# A helical minibinder against a STAS/SEC14 domain-containing protein

The target is a STAS/SEC14 domain-containing protein from Bacillota, possibly just one domain of it: MLNRKSPGGSMFPYYYKGGEIHCLKFGSMYQRYDDFLKVMIAEEEFIRSTHKQLRVWVDFYKTDLKQEGLVVFVDFLLRIQEQLVKLSIVGLSFSNVYRCKKLLKKAGITLPVQFFKDPEDAKTWLVHERA

The starting design is a 91-residue minibinder: SEEAIRRLKRSAYRSLRRELRKFAAYVAGKDPRAGRLLLEVEREAGAIMGRLRRLPDSSSEQAVMGLALAALGVIFDGLDEVREEEAAEAQ

The two are predicted to dock like this:
Amino acid sequence: MLNRKSPGGSMFPYYYKGGEIHCLKFGSMYQRYDDFLKVMIAEEEFIRSTHKQLRVWVDFYKTDLKQEGLVVFVDFLLRIQEQLVKLSIVGLSFSNVYRCKKLLKKAGITLPVQFFKDPEDAKTWLVHERA
Amino acid sequence: SEEAIRRLKRSAYRSLRRELRKFAAYVAGKDPRAGRLLLEVEREAGAIMGRLRRLPDSSSEQAVMGLALAALGVIFDGLDEVREEEAAEAQ
Repeated sequence: MLNRKSPGGSMFPYYYKGGEIHCLKFGSMYQRYDDFLKVMIAEEEFIRSTHKQLRVWVDFYKTDLKQEGLVVFVDFLLRIQEQLVKLSIVGLSFSNVYRCKKLLKKAGITLPVQFFKDPEDAKTWLVHERA
Repeated sequence: SEEAIRRLKRSAYRSLRRELRKFAAYVAGKDPRAGRLLLEVEREAGAIMGRLRRLPDSSSEQAVMGLALAALGVIFDGLDEVREEEAAEAQ
């Protein structure tokens, strides 16, 4: 009903250049994998509770995921993909972008996904079709 | 911006060099087939890395990313091949 904060600390709803977007704040967890899992699970439940179609960007800045962490992240996306219109991702190393793209393809995810270095570009891309 | 693309190219190139060094270190001391595969990977990834360095600063972010991911693919597919061969020989 009212403005609130998601489990990861993002304002909800949040509007960027007139378009509603949601940030999955998965950054600043370094190698603390359990912290990442806890926030991701909480954000999954939060997103389900909105019952909304969402344009989402994901911030991984300063979170060092290994292959297993990327697998779990892609499984998470599979579980909520019916609620995702577009997804942009920032903060992954080049190696982890490669690994993530390979996992997304293997999982059969067809929703638009794009990787950026600059969060402003990631957010702009999410609302791009707005005139 | 052209400066942003210049920075992205440098970052991608450093990452690729780092991954090649890690692959070379992993292969060191393994049988000659792994050594031959390393040489092929270095040649093929090196060619793509050269294309990346020559990419104009007016290029799109996605063009830079595409070359970087292609080179990473060569390196990681090579690493996977070495690991699969080792697993098969251990049986």

The site has a helical part, presenting target Phe94, Ser95, Val97, Tyr98, Arg99, Lys101 and Lys102. Alongside lie a strand carrying Gln114, Phe115 and Phe116, a loop with Lys117 and Asp118, and the helical Asp121. The binder meets this surface with helices 1 and 3.

Nothing here is measured; every structure and outcome is a computed prediction. Each mutant is compared with the parent sequence, meaning the best design so far, and all mutations are in the binder.

## The leucines around target Phe94

The first mutant combines Leu8Val and Leu72Asp. Binder Leu8 rests against target Phe94 and Lys117, and Leu72 against target Phe94 and Tyr98. The mutant is predicted to underperform the parent sequence badly, and it cannot be placed reliably on the target. Burying a carboxylate between aromatic rings is a likely cost, though the shorter valine may contribute.

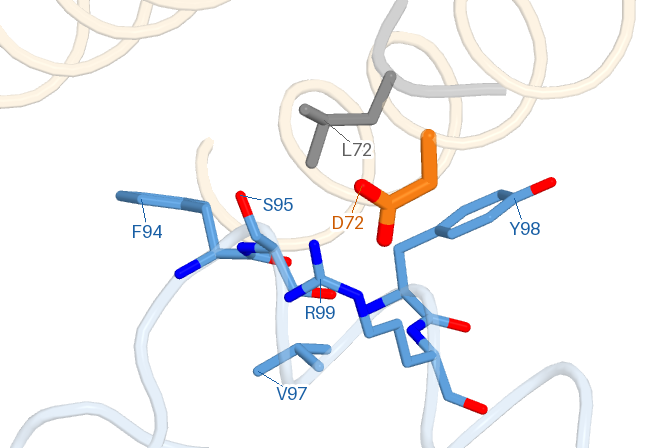
Leu72Asp, laid onto the parent pose near target Phe94 and Tyr98, with the old side chain gray, the new one orange and target residues blue. Only one of the repeated predictions is pictured each time, with dashes for its possible hydrogen bonds; the discussion ignores those that don't recur across predictions.

Leu8Gln and Phe76Gln put amides in place of that same Leu8 and of the binder ring that lies on target Ser95 and Tyr98. The modelled grip is far looser than before, with no convincing bound arrangement. Glutamine is costly to strip of water and probably replaces the nonpolar packing poorly at one or both positions.

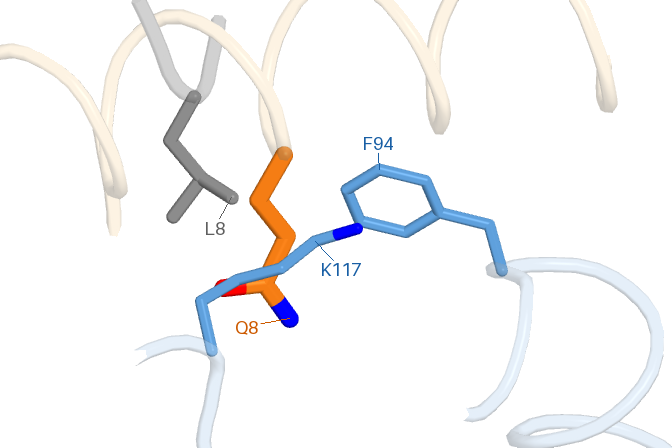
Leu8Gln, laid onto the parent pose beside target Phe94 and Lys117.

## The surface outside the contact area

Lys22Arg and Glu42Arg alter residues on helices 1 and 2 that make no lasting contact with the target. With this pair, the binder is expected to bind more avidly, and both mutations enter the parent sequence. Neither arginine steadily touches the target. Elsewhere, binder Glu61 settles against target Lys117, binder Gln62 hydrogen-bonds to the backbone of target Phe115, and binder Ser15 leaves target Phe94. Added positive charge or a subtle change in the bundle might be responsible, but the contacts do not explain how.

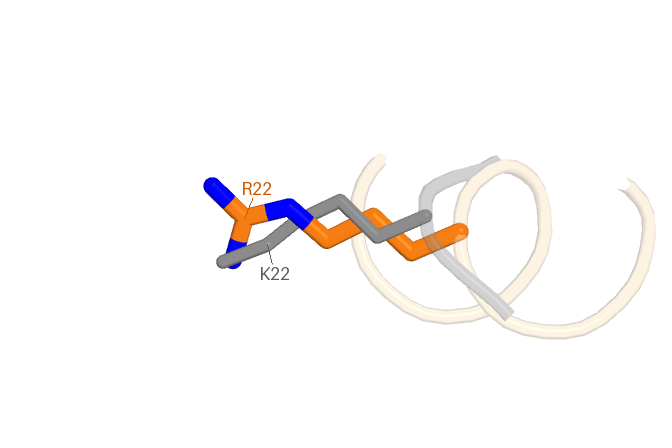
Lys22Arg, with no target residue near enough to draw.

## Helix 3 and its neighbours on helix 1

Met65Phe replaces a flexible side chain lying on target Phe94 and Val97. In silico, it should raise affinity greatly, and it is carried forward. The ring keeps both partners and also reaches target Phe116, while binder Ser15 returns to target Phe94 and binder Glu61 loses its packing against target Lys117. My reading is that phenylalanine bridges the target's helix and strand, with less flexibility to give up on binding than methionine.

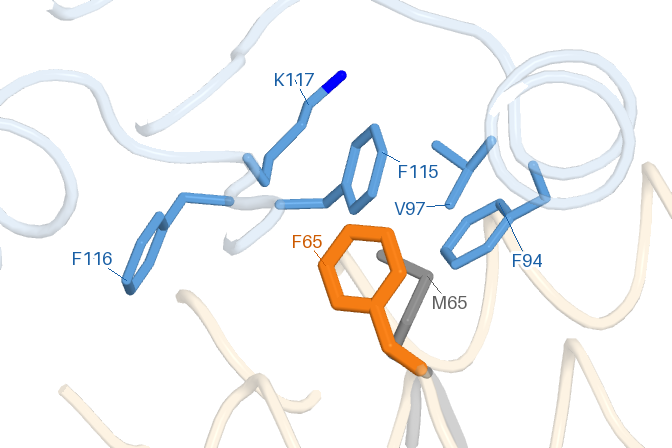
Met65Phe among target Phe94, Val97 and Phe116.

The next mutant pairs Phe65Met with Phe76Leu, removing that bridging ring and the one against target Ser95 and Tyr98. Its computed performance falls far below that of the parent sequence. Met65 holds only target Phe94. Leu76 keeps the old partners, but binder Leu72 loses target Tyr98. Binder Asp77 gains a hydrogen bond to target Tyr98 and a salt bridge to target Lys102, which apparently cannot make up for the lost packing.

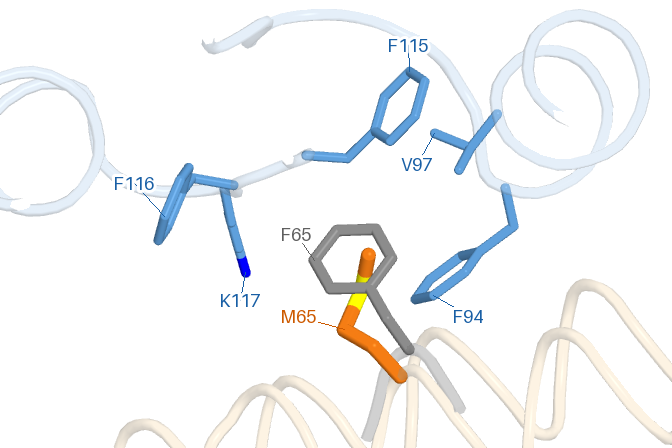
Phe65Met beside target Phe94, Val97 and Phe116.

Arg18Ala and Glu61Ala trim two charged residues. Arg18 only grazes target Ser95, whereas Glu61 lies against target Phe116 and hydrogen-bonds to the backbone of Lys117, close to the like charge of Asp121. The predicted grip is much looser, and no dependable pose emerges. I suspect the backbone hydrogen bond is worth more than any relief from repulsion, although the loss of Arg18 cannot be separated out.

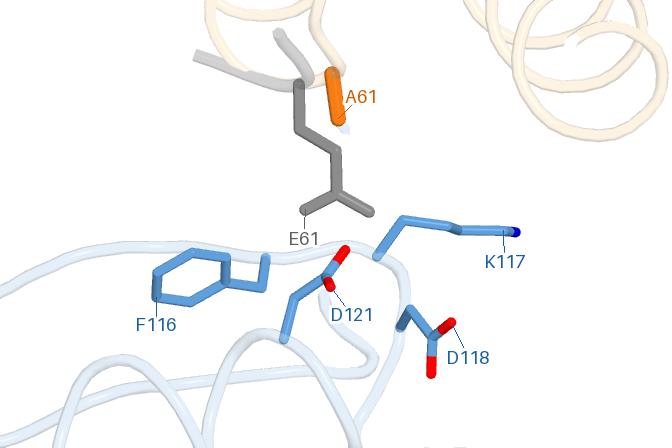
Glu61Ala near target Phe116, Lys117 and Asp121.

Phe76Leu now comes alone, replacing the ring on target Ser95 and Tyr98. The binder is expected to bind less avidly. Leu76 touches only target Tyr98, binder Leu72 loses that tyrosine, and binder Ser15 loses target Phe94. Binder Asp77 again picks up target Tyr98 and Lys102. Leucine is suitably nonpolar, but it seems to lack the broad face that supports the packing here.

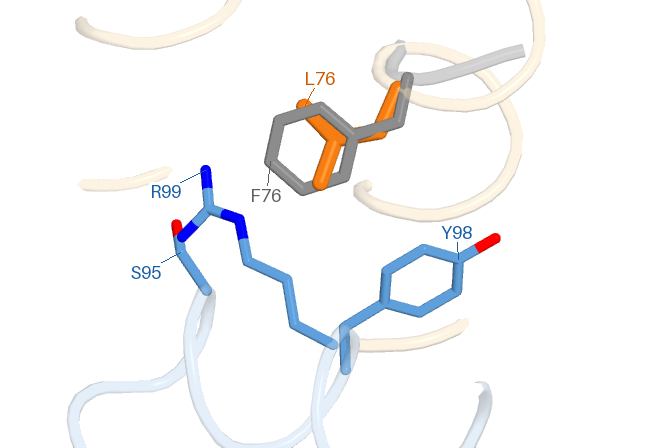
Phe76Leu beside target Ser95, Tyr98 and Arg99.

## The packing around target Phe94 and Tyr98

Leu8Asp and Ala68Tyr change two residues that both touch target Phe94, with Leu8 also meeting Lys117. By calculation, they should lower affinity sharply, and the binder finds no trustworthy placement. Aspartate might pair with the lysine, but it would also put a charge beside the ring, and tyrosine probably overfills the space that alanine occupies.

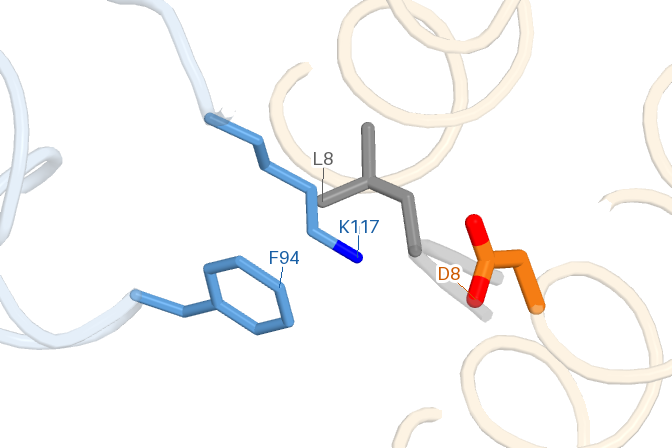
Leu8Asp next to target Phe94 and Lys117.

Leu8Lys puts the opposite charge against target Phe94 and Lys117, while Phe65Tyr adds a hydroxyl to the ring touching target Phe94, Val97 and Phe116. This mutant is predicted to fall well short of the parent sequence, by a large margin. Lys8 has no stable partner, and Tyr65 trades target Val97 for Phe115 and Lys117. On helix 1, Ala12 and Ser15 lose target Phe94, and Glu19 loses its hydrogen bond to target Ser95. On helix 3, Gln62 gains target Phe116, Leu69 gains target Phe94, and Glu61 approaches the like-charged target Asp118. The binder appears to shift, perhaps because Lys8 is repelled by target Lys117, perhaps to accommodate the hydroxyl.

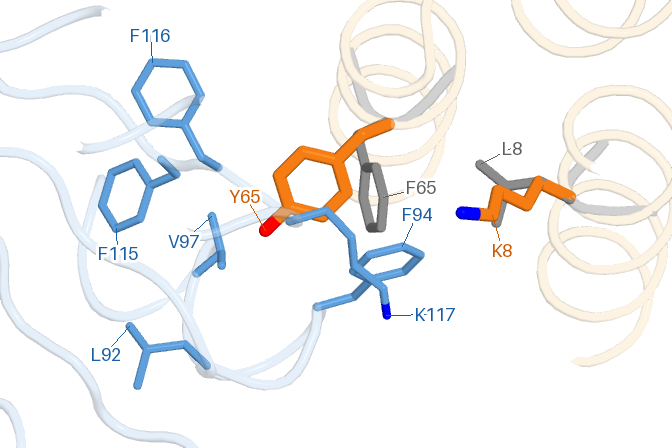
Phe65Tyr and Leu8Lys, with the old binder laid onto the new pose, near target Phe94, Val97, Phe116 and Lys117.

Glu61Ala returns with Leu69Tyr. The glutamate engages target Phe116 and the Lys117 backbone, and the leucine nestles among target Val97, Tyr98 and Lys101. The computed grip is far looser, with no well-defined complex. Tyrosine may be too bulky for that niche, but both mutants lacking Glu61 lose their pose, so the alanine could be enough.

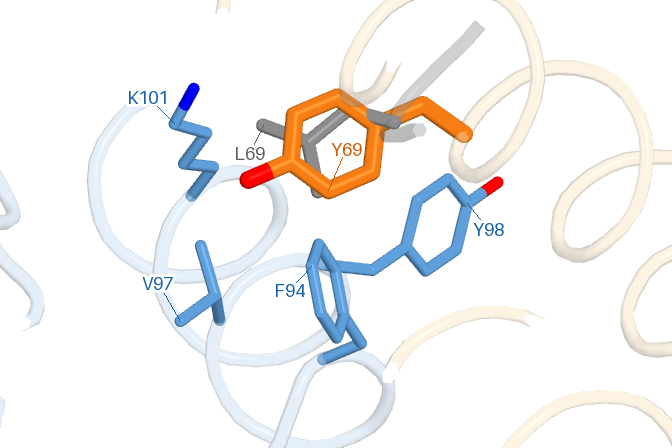
Leu69Tyr among target Val97, Tyr98 and Lys101.

Phe76Val puts a small, branched residue where the ring meets target Ser95 and Tyr98. The binder is expected to bind much less avidly, and its position on the target becomes uncertain. Phenylalanine, leucine and valine thus rank in order of size, suggesting that reach matters here. Valine's poor helix propensity may add to the penalty.

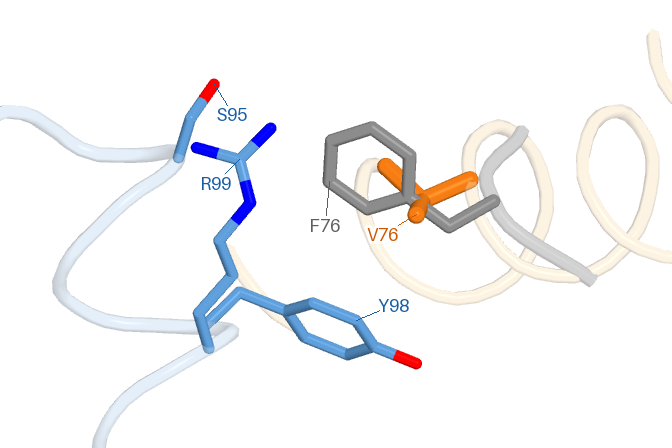
Phe76Val near target Ser95, Tyr98 and Arg99.

Ser11Tyr and Ser15Met enlarge two helix 1 residues, of which Ser11 just brushes target Phe94 and Ser15 sits against it. In silico, the pair should lower affinity greatly. Both new side chains contact Phe94, but binder Glu19 loses its hydrogen bond to target Ser95. The added bulk may nudge helix 1 out of position even as it covers the ring.

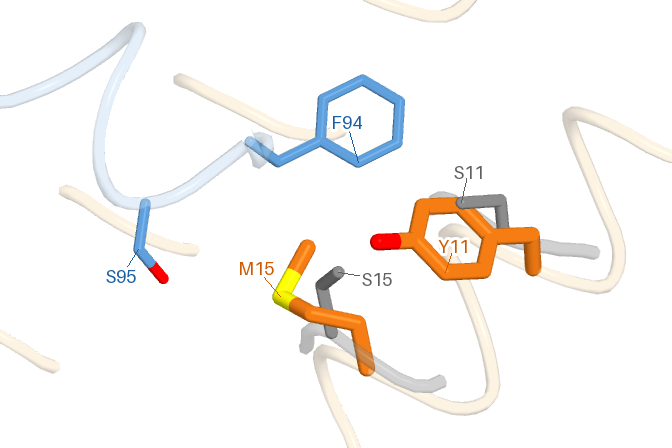
Ser11Tyr and Ser15Met beside target Phe94 and Ser95.

## Between target Phe94 and Lys117

Phe65Trp enlarges the ring that spans target Phe94, Val97 and Phe116. In the model, the binder heavily underperforms the parent sequence. Tryptophan keeps Phe94 and Val97 but misses Phe116, as methionine does. Shape seems to matter more than size, with the indole perhaps unable to turn toward the strand.

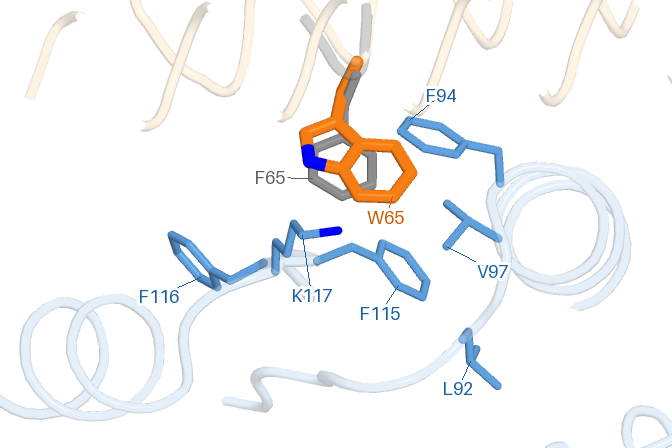
Phe65Trp among target Phe94, Val97 and Phe116.

Ser11Glu changes the serine at the fringe of target Phe94, and Pro32Arg changes a helix 2 residue with no persistent target contact. The predicted grip is tighter than before, and both join the parent sequence. Glu11 lies against target Phe94 and forms a salt bridge with Lys117, while Arg32 stays out of the interface. Glutamate plausibly suits this edge by offering methylenes to the ring and a charge to the lysine. Replacing proline could also steady helix 2, so the credit cannot be assigned.

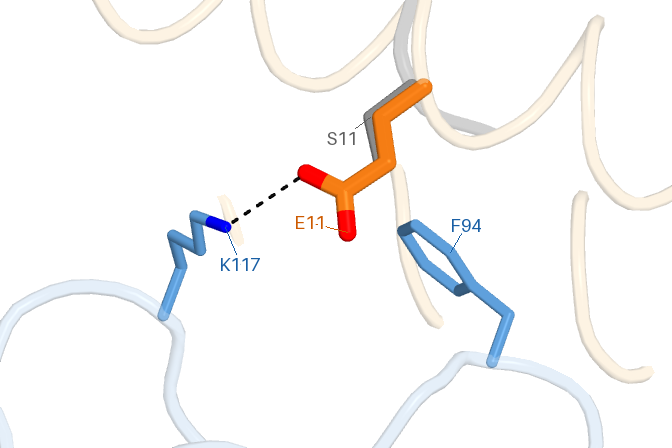
Ser11Glu beside target Phe94 and Lys117.

Phe65Met, on its own, removes the ring from target Phe94, Val97 and Phe116 in this new background. The binder is expected to bind far less avidly. Methionine retains only Phe94, and binder Gln62 no longer lies against target Gln114. This supports the idea that phenylalanine ties the helical and strand parts of the site together.

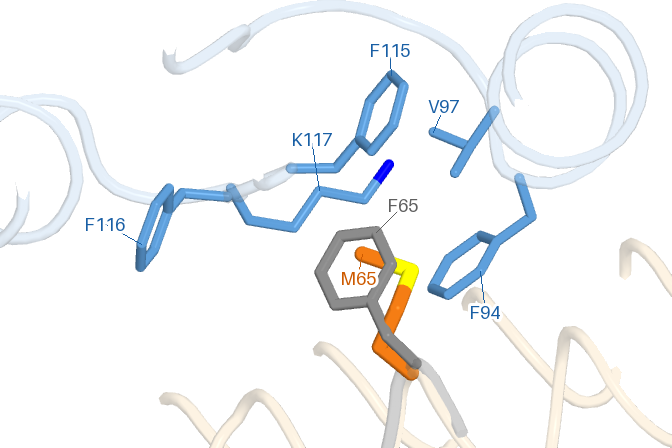
Phe65Met near target Phe94, Val97 and Phe116.

Leu8Tyr and Ala68Phe put aromatic rings at two positions touching target Phe94, the first also touching Lys117. Computationally, they should lower affinity steeply, and no credible pose results. The pocket around Phe94 probably has no room for the added rings, though either mutation could be the main cause.

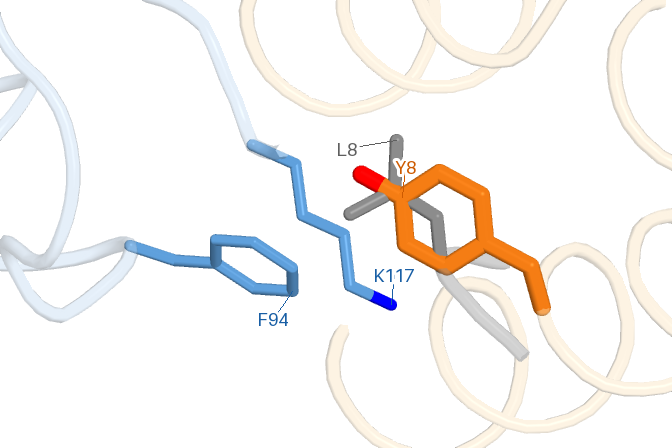
Leu8Tyr next to target Phe94 and Lys117.

## The whole interface

The best design carries Ser11Glu, Lys22Arg, Pro32Arg, Glu42Arg and Met65Phe. It is predicted to bind far better than the starting design, with a confidently modelled interface.

Its sequence is: SEEAIRRLKREAYRSLRRELRRFAAYVAGKDRRAGRLLLEVRREAGAIMGRLRRLPDSSSEQAVFGLALAALGVIFDGLDEVREEEAAEAQ

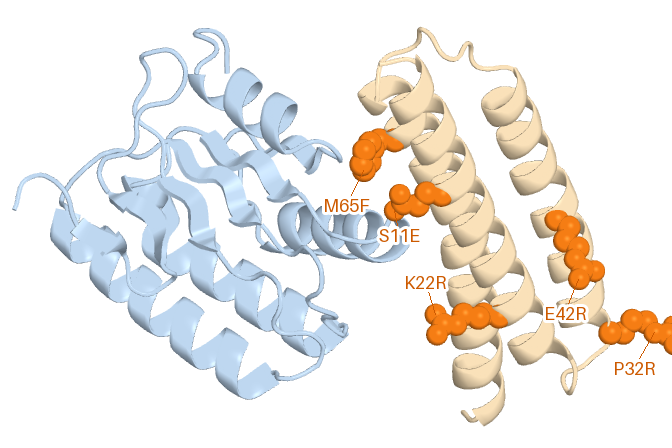
The final complex, with the target pale blue, the binder pale orange and side chains that differ from the start as orange spheres.

The predictions favor a close-fitting, largely nonpolar pocket for target Phe94, built from binder Leu8, Ala12, Ser15, Phe65, Ala68 and Leu72, with binder Leu69, Leu72 and Phe76 covering target Tyr98. The clearest preferences are for phenylalanine at 65, where it reaches target Phe116 and beats methionine and tryptophan, and at 76, where it beats leucine and especially valine.

Around this core, the favored design has polar side chains matched to their partners. Binder Glu61 and Gln62 hydrogen-bond to the target backbone at Lys117 and Phe115, and binder Glu11, Glu19 and Asp80 pair with target Lys117, Arg99 and Lys102, respectively. Arginines outside the interface accompany gains, though their role is unclear.

The paired mutants, with less certainty about any one position, argue against polar or charged residues at binder positions 8 and 72, added bulk at 8, 15, 68 and 69, and removing Glu61 merely because it sits near a like charge.